The target is quinol monooxygenase YgiN from Jiangella.

Target sequence: MSEPFIFVSNHRVKEGRLEELCRLCREYADFVEANEPRAMGFRLSIDDDGPRLSHIIVQPDAAAMDEHLKMAHERIGAALELVDTTSVEVYGQPGPLLAEALRHNADMGVPVAIASERLGGFARPVAA

Starting binder: SLKRLLKKIAKEIVEKEKEFMKAKKEAEEEGTKESIRKAQRLYDEWQAAIFWYGFYLEQLLKQ

This is the structural model for those sequences.
């Protein structure tokens, strides 16, 4: 297993849209699980105090992340209408599609951090 | 705003197309690994700009 590519974003949920967002996020997670067999991890969570939506994606490489953007763009767009993005963090070297999106977010004033140098780490396999 | 972003991306598409076409011609003439990699990178950047233009246009039209 090479070094995983990790994407993290946080979002403020727009007033009155929490129930709709939760439904869309469940459908989105189900879509990814069914259609993106290379994805290593995919989490959408609501902060107890917020609400804040947190999104964590673990991919085997940058190409898998770019394929996710292509395959899921309609669901991503629908969810983004219900939130305001407050931060994006990338651990790995983004591919061209994600890199362009990161630049767009930075241009709109969203804090973006790219940490492409890995100093160490591991992931333990989960028994079947 | 989405309108401002779309104008910026539209300019990027035009510029990236020109850069790619120049790099493609150079790669065809030189045939080096480096020239081919440059052309591929510029193609990918041009396609990425086109992709996000469509994405944000759709979002604007839903408003």

Every structure and binding outcome here comes from prediction rather than measurement.

Problem: Trial 1 swaps the binder's glutamate 12 to arginine and glycine 54 to glutamate. Glu12, on the first helix, pairs with the target's Arg103 but sits near its like-charged Glu100. Gly54, on the second, makes no steady contact. How should this variant rank against the starting design?

Solution: Above it, by prediction, so it becomes the incumbent, with both swaps carried forward. Arg12 packs against both target residues and forms a salt bridge with Glu100, while Glu54 stays clear. Pairing with Glu100 may outweigh the new repulsion from Arg103, though the swaps are not tested separately. The binder's Leu5 and Lys8 lose contact with the target's Met108 and Asp107, respectively.

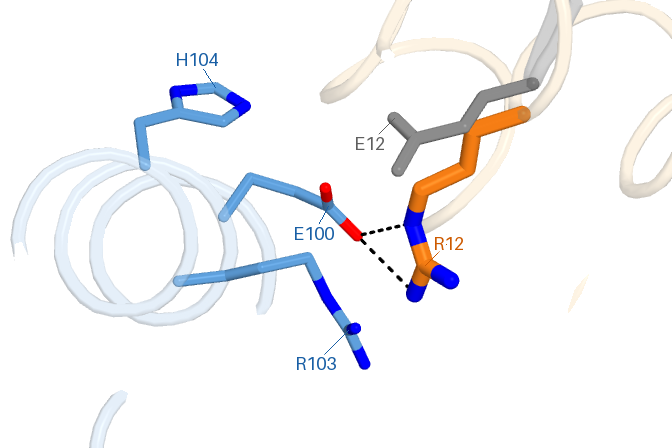
Glutamate 12 to arginine beside the target's Glu100, Arg103 and His104, with the old side chain gray, the new one orange and target residues blue. The close-ups each come from a single predicted structure, whose polar contacts are dashed; the discussion ignores those that don't recur across predictions.

Problem: Trial 2 swaps arginine 12 to leucine, at that new salt bridge, and phenylalanine 55 to tyrosine. Phe55, on the second helix, rests against the target's His73, Gly77 and Leu80. What would you expect?

Solution: Expect much weaker binding, with no reliable complex predicted. Leucine cannot pair with Glu100, and tyrosine brings a hydroxyl to a largely nonpolar patch. Either could be responsible.

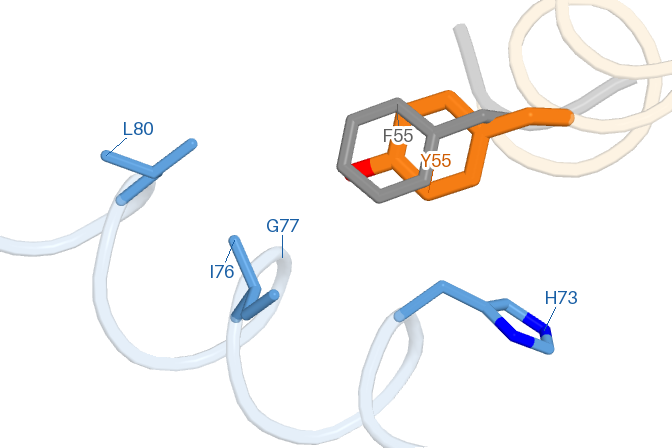
Phenylalanine 55 to tyrosine near the target's His73, Ile76, Gly77 and Leu80.

Problem: Trial 3 swaps valine 14 to lysine on the first helix and lysine 33 to glutamate on the second. Neither steadily touches the target. Does binding get better or worse?

Solution: Most likely neither, says the prediction, and the incumbent stays. The new side chains also remain off the interface, presumably too distant for their charges to matter.

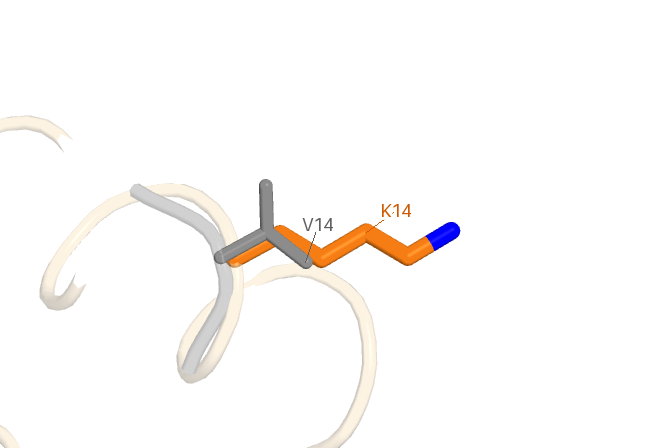
Valine 14 to lysine, with no target residue close enough to draw.

Problem: Trial 4 swaps leucine 5 to histidine, glutamate 45 to aspartate, phenylalanine 51 to methionine and tyrosine 56 to leucine. Leu5 and Tyr56 lean on the target's His104 from different helices, Phe51 lies against Lys70, His73 and Leu97, and Glu45 grazes Pro96 and Glu100. Does this favour binding or disfavour it?

Solution: It strongly disfavours predicted binding, and no convincing complex emerges. Losing the broad aromatic faces at 51 and 56 plausibly costs packing, but no swap can be singled out.

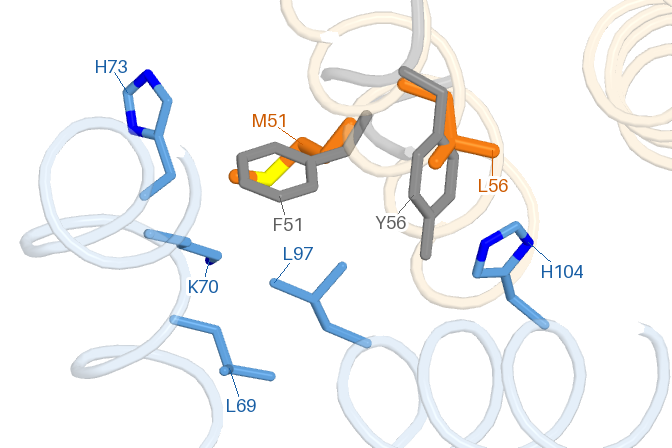
Phenylalanine 51 to methionine and tyrosine 56 to leucine, with the target's Lys70, His73, Leu97 and His104.

Problem: Trial 5 swaps lysine 3 to arginine, lysine 7 to proline and phenylalanine 20 to tryptophan on the first helix, plus leucine 61 to lysine on the second. None has a steady target contact. Does the variant gain or lose affinity?

Solution: It gains predicted affinity and becomes the incumbent, carrying all four swaps forward. The new residues stay off the target, yet the binder's Leu5 regains the target's Met108, and Lys8 regains its salt bridge with Asp107. The start of the first helix may settle differently, but the contacts do not reveal which swap matters.

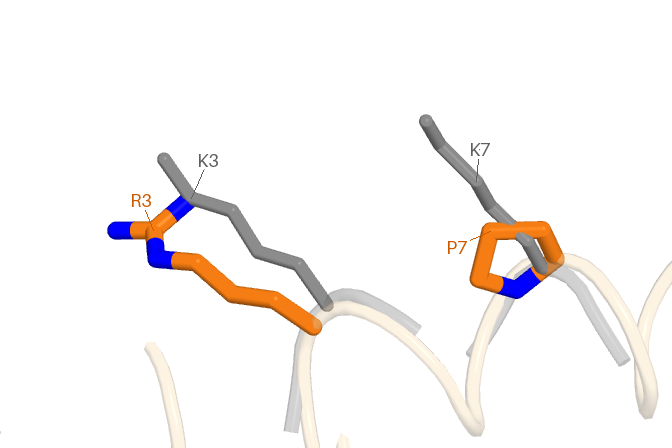
Lysine 3 to arginine and lysine 7 to proline, with no target residue near enough to show.

Problem: Trial 6 swaps lysine 8 to glutamate, arginine 12 to glutamate, glutamate 45 to tyrosine and tyrosine 56 to leucine. Lys8 and Arg12 pair with the target's Asp107 and Glu100, Glu45 brushes Glu100, and Tyr56 now hydrogen-bonds to His104. Does the binder bind better?

Solution: No, it is predicted to bind far worse, with no trustworthy placement. The charge reversals would set acids against acids, and leucine cannot supply Tyr56's hydrogen bond.

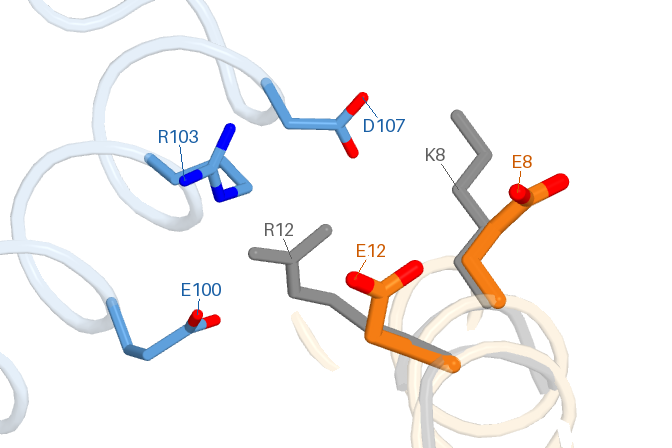
Arginine 12 to glutamate and lysine 8 to glutamate, laid onto the incumbent's pose beside the target's Glu100, Arg103 and Asp107.

Problem: Trial 7 swaps phenylalanine 55 to tyrosine and glutamine 59 to methionine. Phe55 covers the target's His73, Gly77 and Leu80, and Gln59, a turn further along, hydrogen-bonds to the Gly77 backbone. Where should this rank against the incumbent?

Solution: Far below it in predicted binding. Tyr55 packs against His73 and hydrogen-bonds to its backbone, but leaves Gly77 and Leu80. Met59 merely skims Glu81. The new bond apparently cannot repay the lost packing and glutamine's backbone bond.

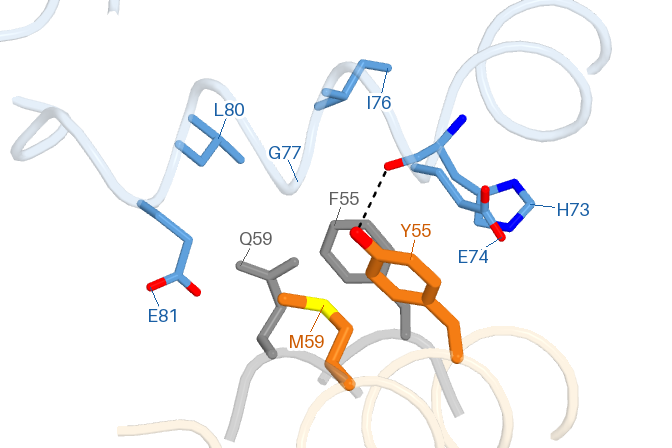
Phenylalanine 55 to tyrosine and glutamine 59 to methionine, near the target's His73, Gly77, Leu80 and Glu81.

Problem: Trial 8 swaps lysine 8 to tyrosine and glutamine 59 to arginine. Lys8 pairs with the target's Asp107, and Gln59 with the Gly77 backbone. What should we expect?

Solution: Expect weaker binding. Tyr8 finds no steady partner, and the binder's Ala48 slips off the target's Glu100. Arg59 makes a salt bridge with Glu81, which seems too little to replace the lost interactions.

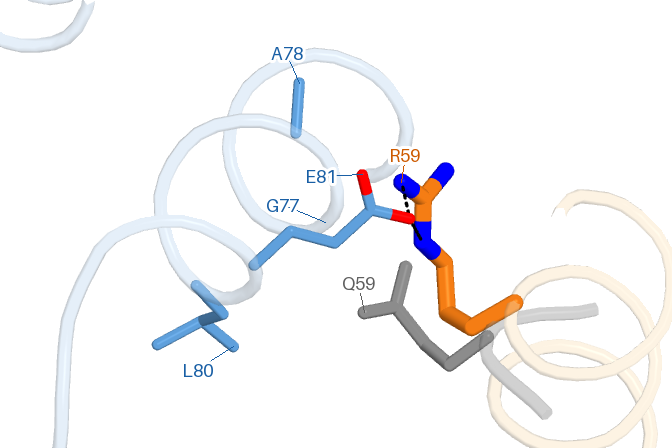
Glutamine 59 to arginine beside the target's Gly77, Leu80 and Glu81.

Problem: Trial 9 swaps arginine 12 to tryptophan and aspartate 44 to glutamate. Arg12 lies against the target's Glu100 and Arg103, while Asp44, on the second helix, touches Pro96. Is binding better or worse?

Solution: Much worse, the prediction suggests. Trp12 keeps both neighbours and hydrogen-bonds to Glu100, and Glu44 still touches Pro96. With the packing preserved, the missing positive charge is a reasonable suspect.

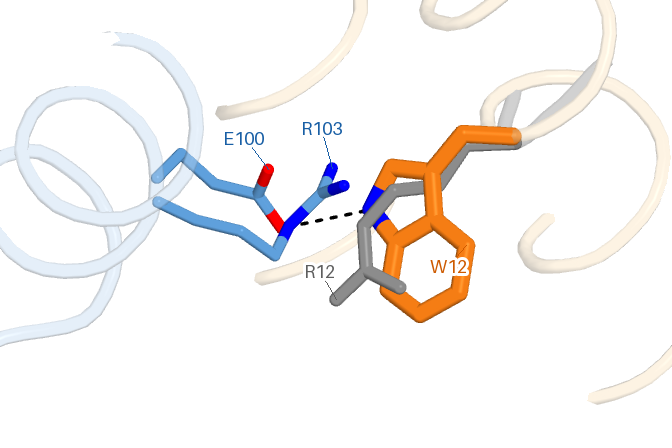
Arginine 12 to tryptophan next to the target's Glu100 and Arg103.

Problem: Trial 10 swaps arginine 12 to tyrosine, alanine 48 to proline, glutamine 59 to threonine and lysine 62 to glutamate. Arg12 pairs with the target's Glu100, Ala48 nestles against Leu97 and Glu100, Gln59 bonds to Gly77, and Lys62 grazes Glu81. Is binding favoured?

Solution: It is heavily disfavoured in the model. Tyr12 hardly reaches the target, Thr59 trades the backbone bond for contact with Glu81, and Glu62 puts a like charge beside that acid. The binder's Lys8 also loses its salt bridge. Pro48 adds contact with the target's Pro96 but may distort its own helix.

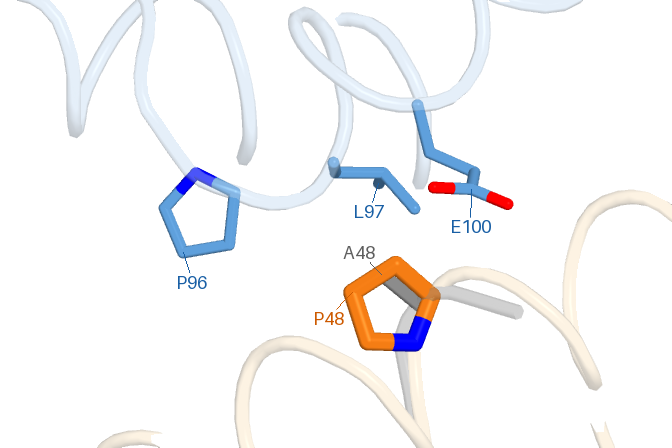
Alanine 48 to proline against the target's Pro96, Leu97 and Glu100.

Problem: Trial 11 swaps arginine 12 to leucine and aspartate 44 to asparagine. These touch the target's Glu100 and Arg103, and its Pro96, respectively. Is affinity gained or lost?

Solution: Much of the predicted affinity is lost. Asn44 keeps Pro96, but Leu12 only brushes Glu100. The binder's Lys8 salt bridge and Tyr56 hydrogen bond also disappear, hinting that Arg12 helps seat its surroundings.

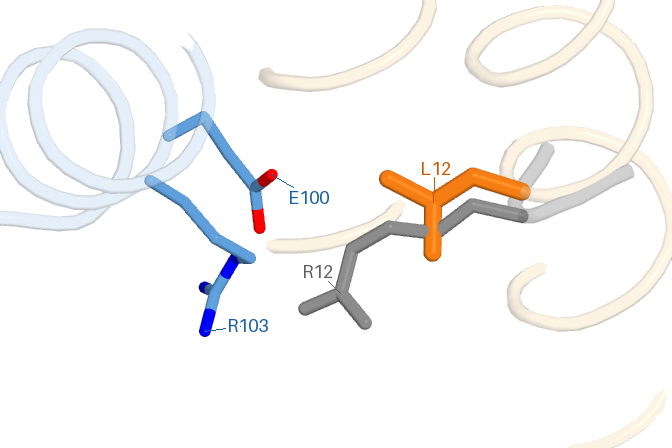
Arginine 12 to leucine near the target's Glu100 and Arg103.

Problem: Trial 12 swaps leucine 5 to phenylalanine and alanine 48 to glycine. Leu5 fits against the target's His104, Asp107 and Met108, and Ala48 against Leu97 and Glu100. Does this bind better?

Solution: No, far worse by prediction. Phe5 loses His104, and Gly48 retains just a glancing contact with Leu97. The binder's Lys8 and Asp44 lose their partners too. The ring may fit poorly, while glycine removes a packing methyl group and tends to loosen helices.

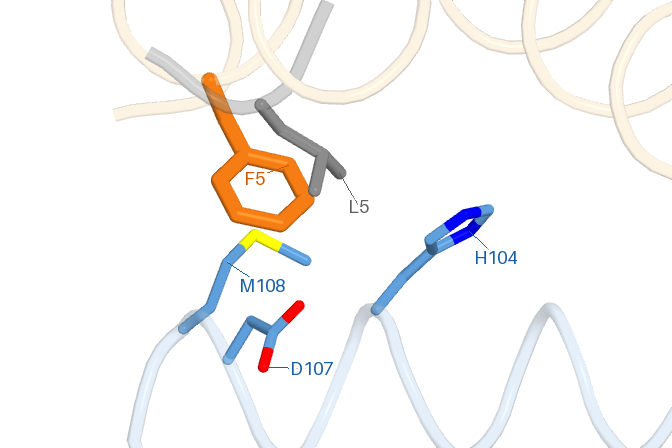
Leucine 5 to phenylalanine beside the target's His104, Asp107 and Met108.

Problem: Trial 13 swaps leucine 5 to alanine and phenylalanine 55 to glycine. Leu5 meets the target around Met108, and Phe55 around Gly77. How does the variant rank?

Solution: Far below the incumbent, as computed. Neither replacement holds the target, the binder's Lys8 loses its salt bridge, and its Trp52 comes away from the target's Leu97. Stripping hydrophobic bulk from both patches probably loosens the whole interface.

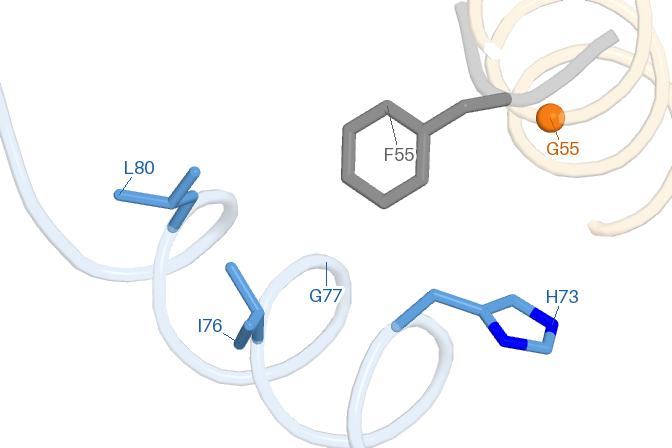
Phenylalanine 55 to glycine opposite the target's His73, Ile76, Gly77 and Leu80.

Problem: Trial 14 swaps arginine 12 to glutamate, tryptophan 20 to tyrosine, arginine 37 to glutamate and tyrosine 56 to arginine. Arg12 pairs with the target's Glu100 and Tyr56 with His104, while Trp20 and Arg37 lie off the interface. What would you expect?

Solution: Expect much weaker binding. Glu12 pairs with Arg103 instead, Arg56 preserves the His104 contacts, and Tyr20 and Glu37 stay clear. The binder's Lys8 loses the target's Asp107, and Trp52 loses His104. This fits the idea that Glu100 is the more useful partner for position 12, without isolating it.

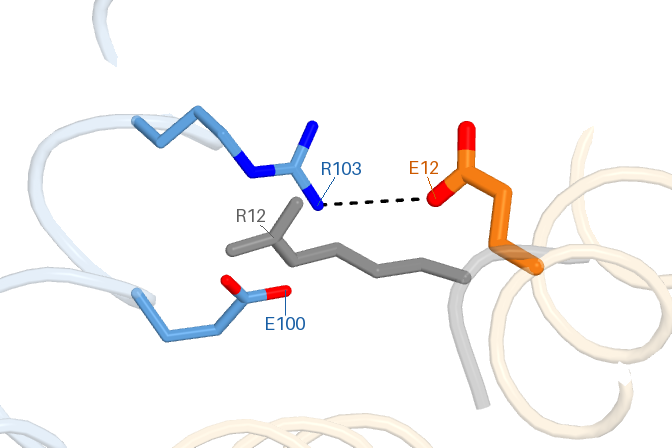
Arginine 12 to glutamate beside the target's Glu100 and Arg103.

Problem: Trial 15 swaps arginine 12 to lysine, tryptophan 52 to valine, phenylalanine 55 to serine and glutamine 59 to tyrosine. Trp52 spans the target's Leu69, Leu97, Glu100, Ala101 and His104, and hydrogen-bonds to the Leu97 backbone. Arg12 pairs with Glu100, while Phe55 and Gln59 meet Gly77. Does binding improve or worsen?

Solution: It most likely worsens sharply, as no dependable complex is predicted. Lysine keeps the charge, so suspicion falls on the lost aromatics, since valine and serine cannot fill the same space.

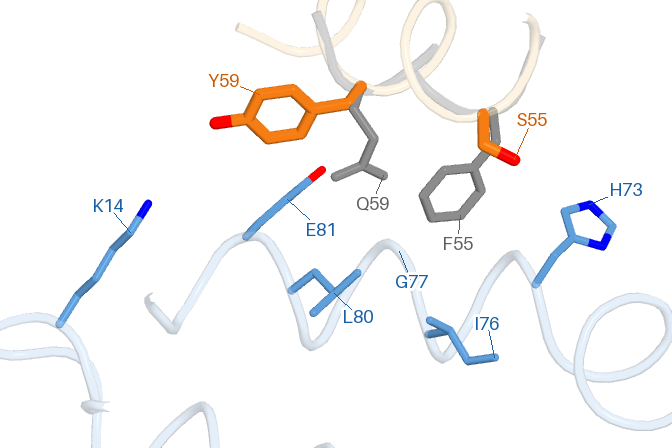
Glutamine 59 to tyrosine and phenylalanine 55 to serine, laid onto the incumbent's pose near the target's His73, Gly77, Leu80 and Glu81.

Problem: Trial 16 swaps leucine 5 to asparagine, lysine 8 to asparagine, alanine 49 to asparagine and tyrosine 56 to leucine. Leu5 and Tyr56 rest on the target's His104, Lys8 pairs with Asp107, and Ala49 skims Glu100. Does this favour binding?

Solution: It disfavours predicted binding. Asn8 and Leu56 lose their hold, but Asn5 hydrogen-bonds to His104 and touches Met108, while Asn49 bonds to Glu100 and His104. These new bonds may cushion the loss.

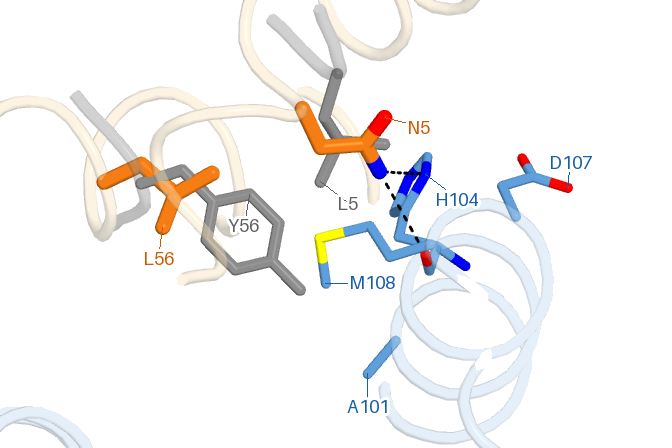
Leucine 5 to asparagine and tyrosine 56 to leucine, around the target's His104, Asp107 and Met108.

Problem: Trial 17 swaps lysine 8 to phenylalanine, alanine 48 to proline, phenylalanine 51 to arginine and phenylalanine 55 to tyrosine. Lys8 pairs with the target's Asp107, Ala48 touches Leu97 and Glu100, Phe51 meets Lys70, His73 and Leu97, and Phe55 covers Gly77. Does affinity rise or fall?

Solution: Predicted affinity falls steeply, and the binder finds no credible position. Arg51 would bring positive charge near Lys70, Phe8 cannot form a salt bridge, and Pro48 may bend the helix. Their shares cannot be separated.

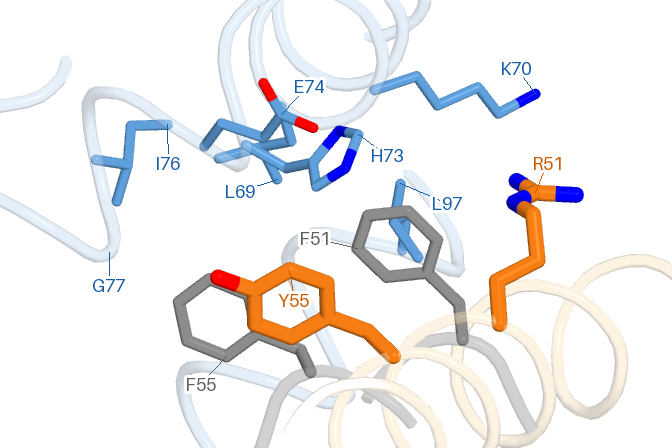
Phenylalanine 55 to tyrosine and phenylalanine 51 to arginine, laid onto the incumbent's pose beside the target's Lys70, His73, Gly77 and Leu97.

The best design comes from trial 5 and carries Arg3, Pro7, Arg12, Trp20, Glu54 and Lys61. It has a confidently modelled interface and is predicted to bind far better than the start.

Final binder: SLRRLLPKIAKRIVEKEKEWMKAKKEAEEEGTKESIRKAQRLYDEWQAAIFWYEFYLEQLKKQ

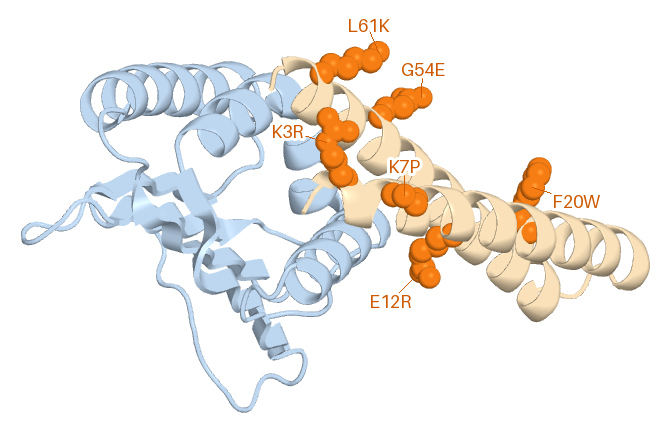
The final complex, with the target pale blue, the binder pale orange and side chains that differ from the start as orange spheres.

The predictions favour an aromatic core on the binder's second helix: Phe51 against the target's His73 and Leu97, Trp52 reaching from Leu69 to His104, and Phe55 over Gly77 and Leu80. Around it, they favour a small Ala48 against Leu97, Tyr56 hydrogen-bonding to His104, and Gln59 bonding to the Gly77 backbone. On the first helix, Leu5 and Ile9 supply aliphatic packing at the target's His104, while positively charged Lys8 and Arg12 meet its Asp107 and Glu100.

Because the swaps come in groups, these preferences are inferences. They argue against shrinking the aromatics, adding a hydroxyl at 55, putting proline or glycine at 48, and neutralising or reversing the charges at 8 and 12. New contacts do not appear to repay the loss of these established ones, although changes away from the interface can accompany a predicted gain.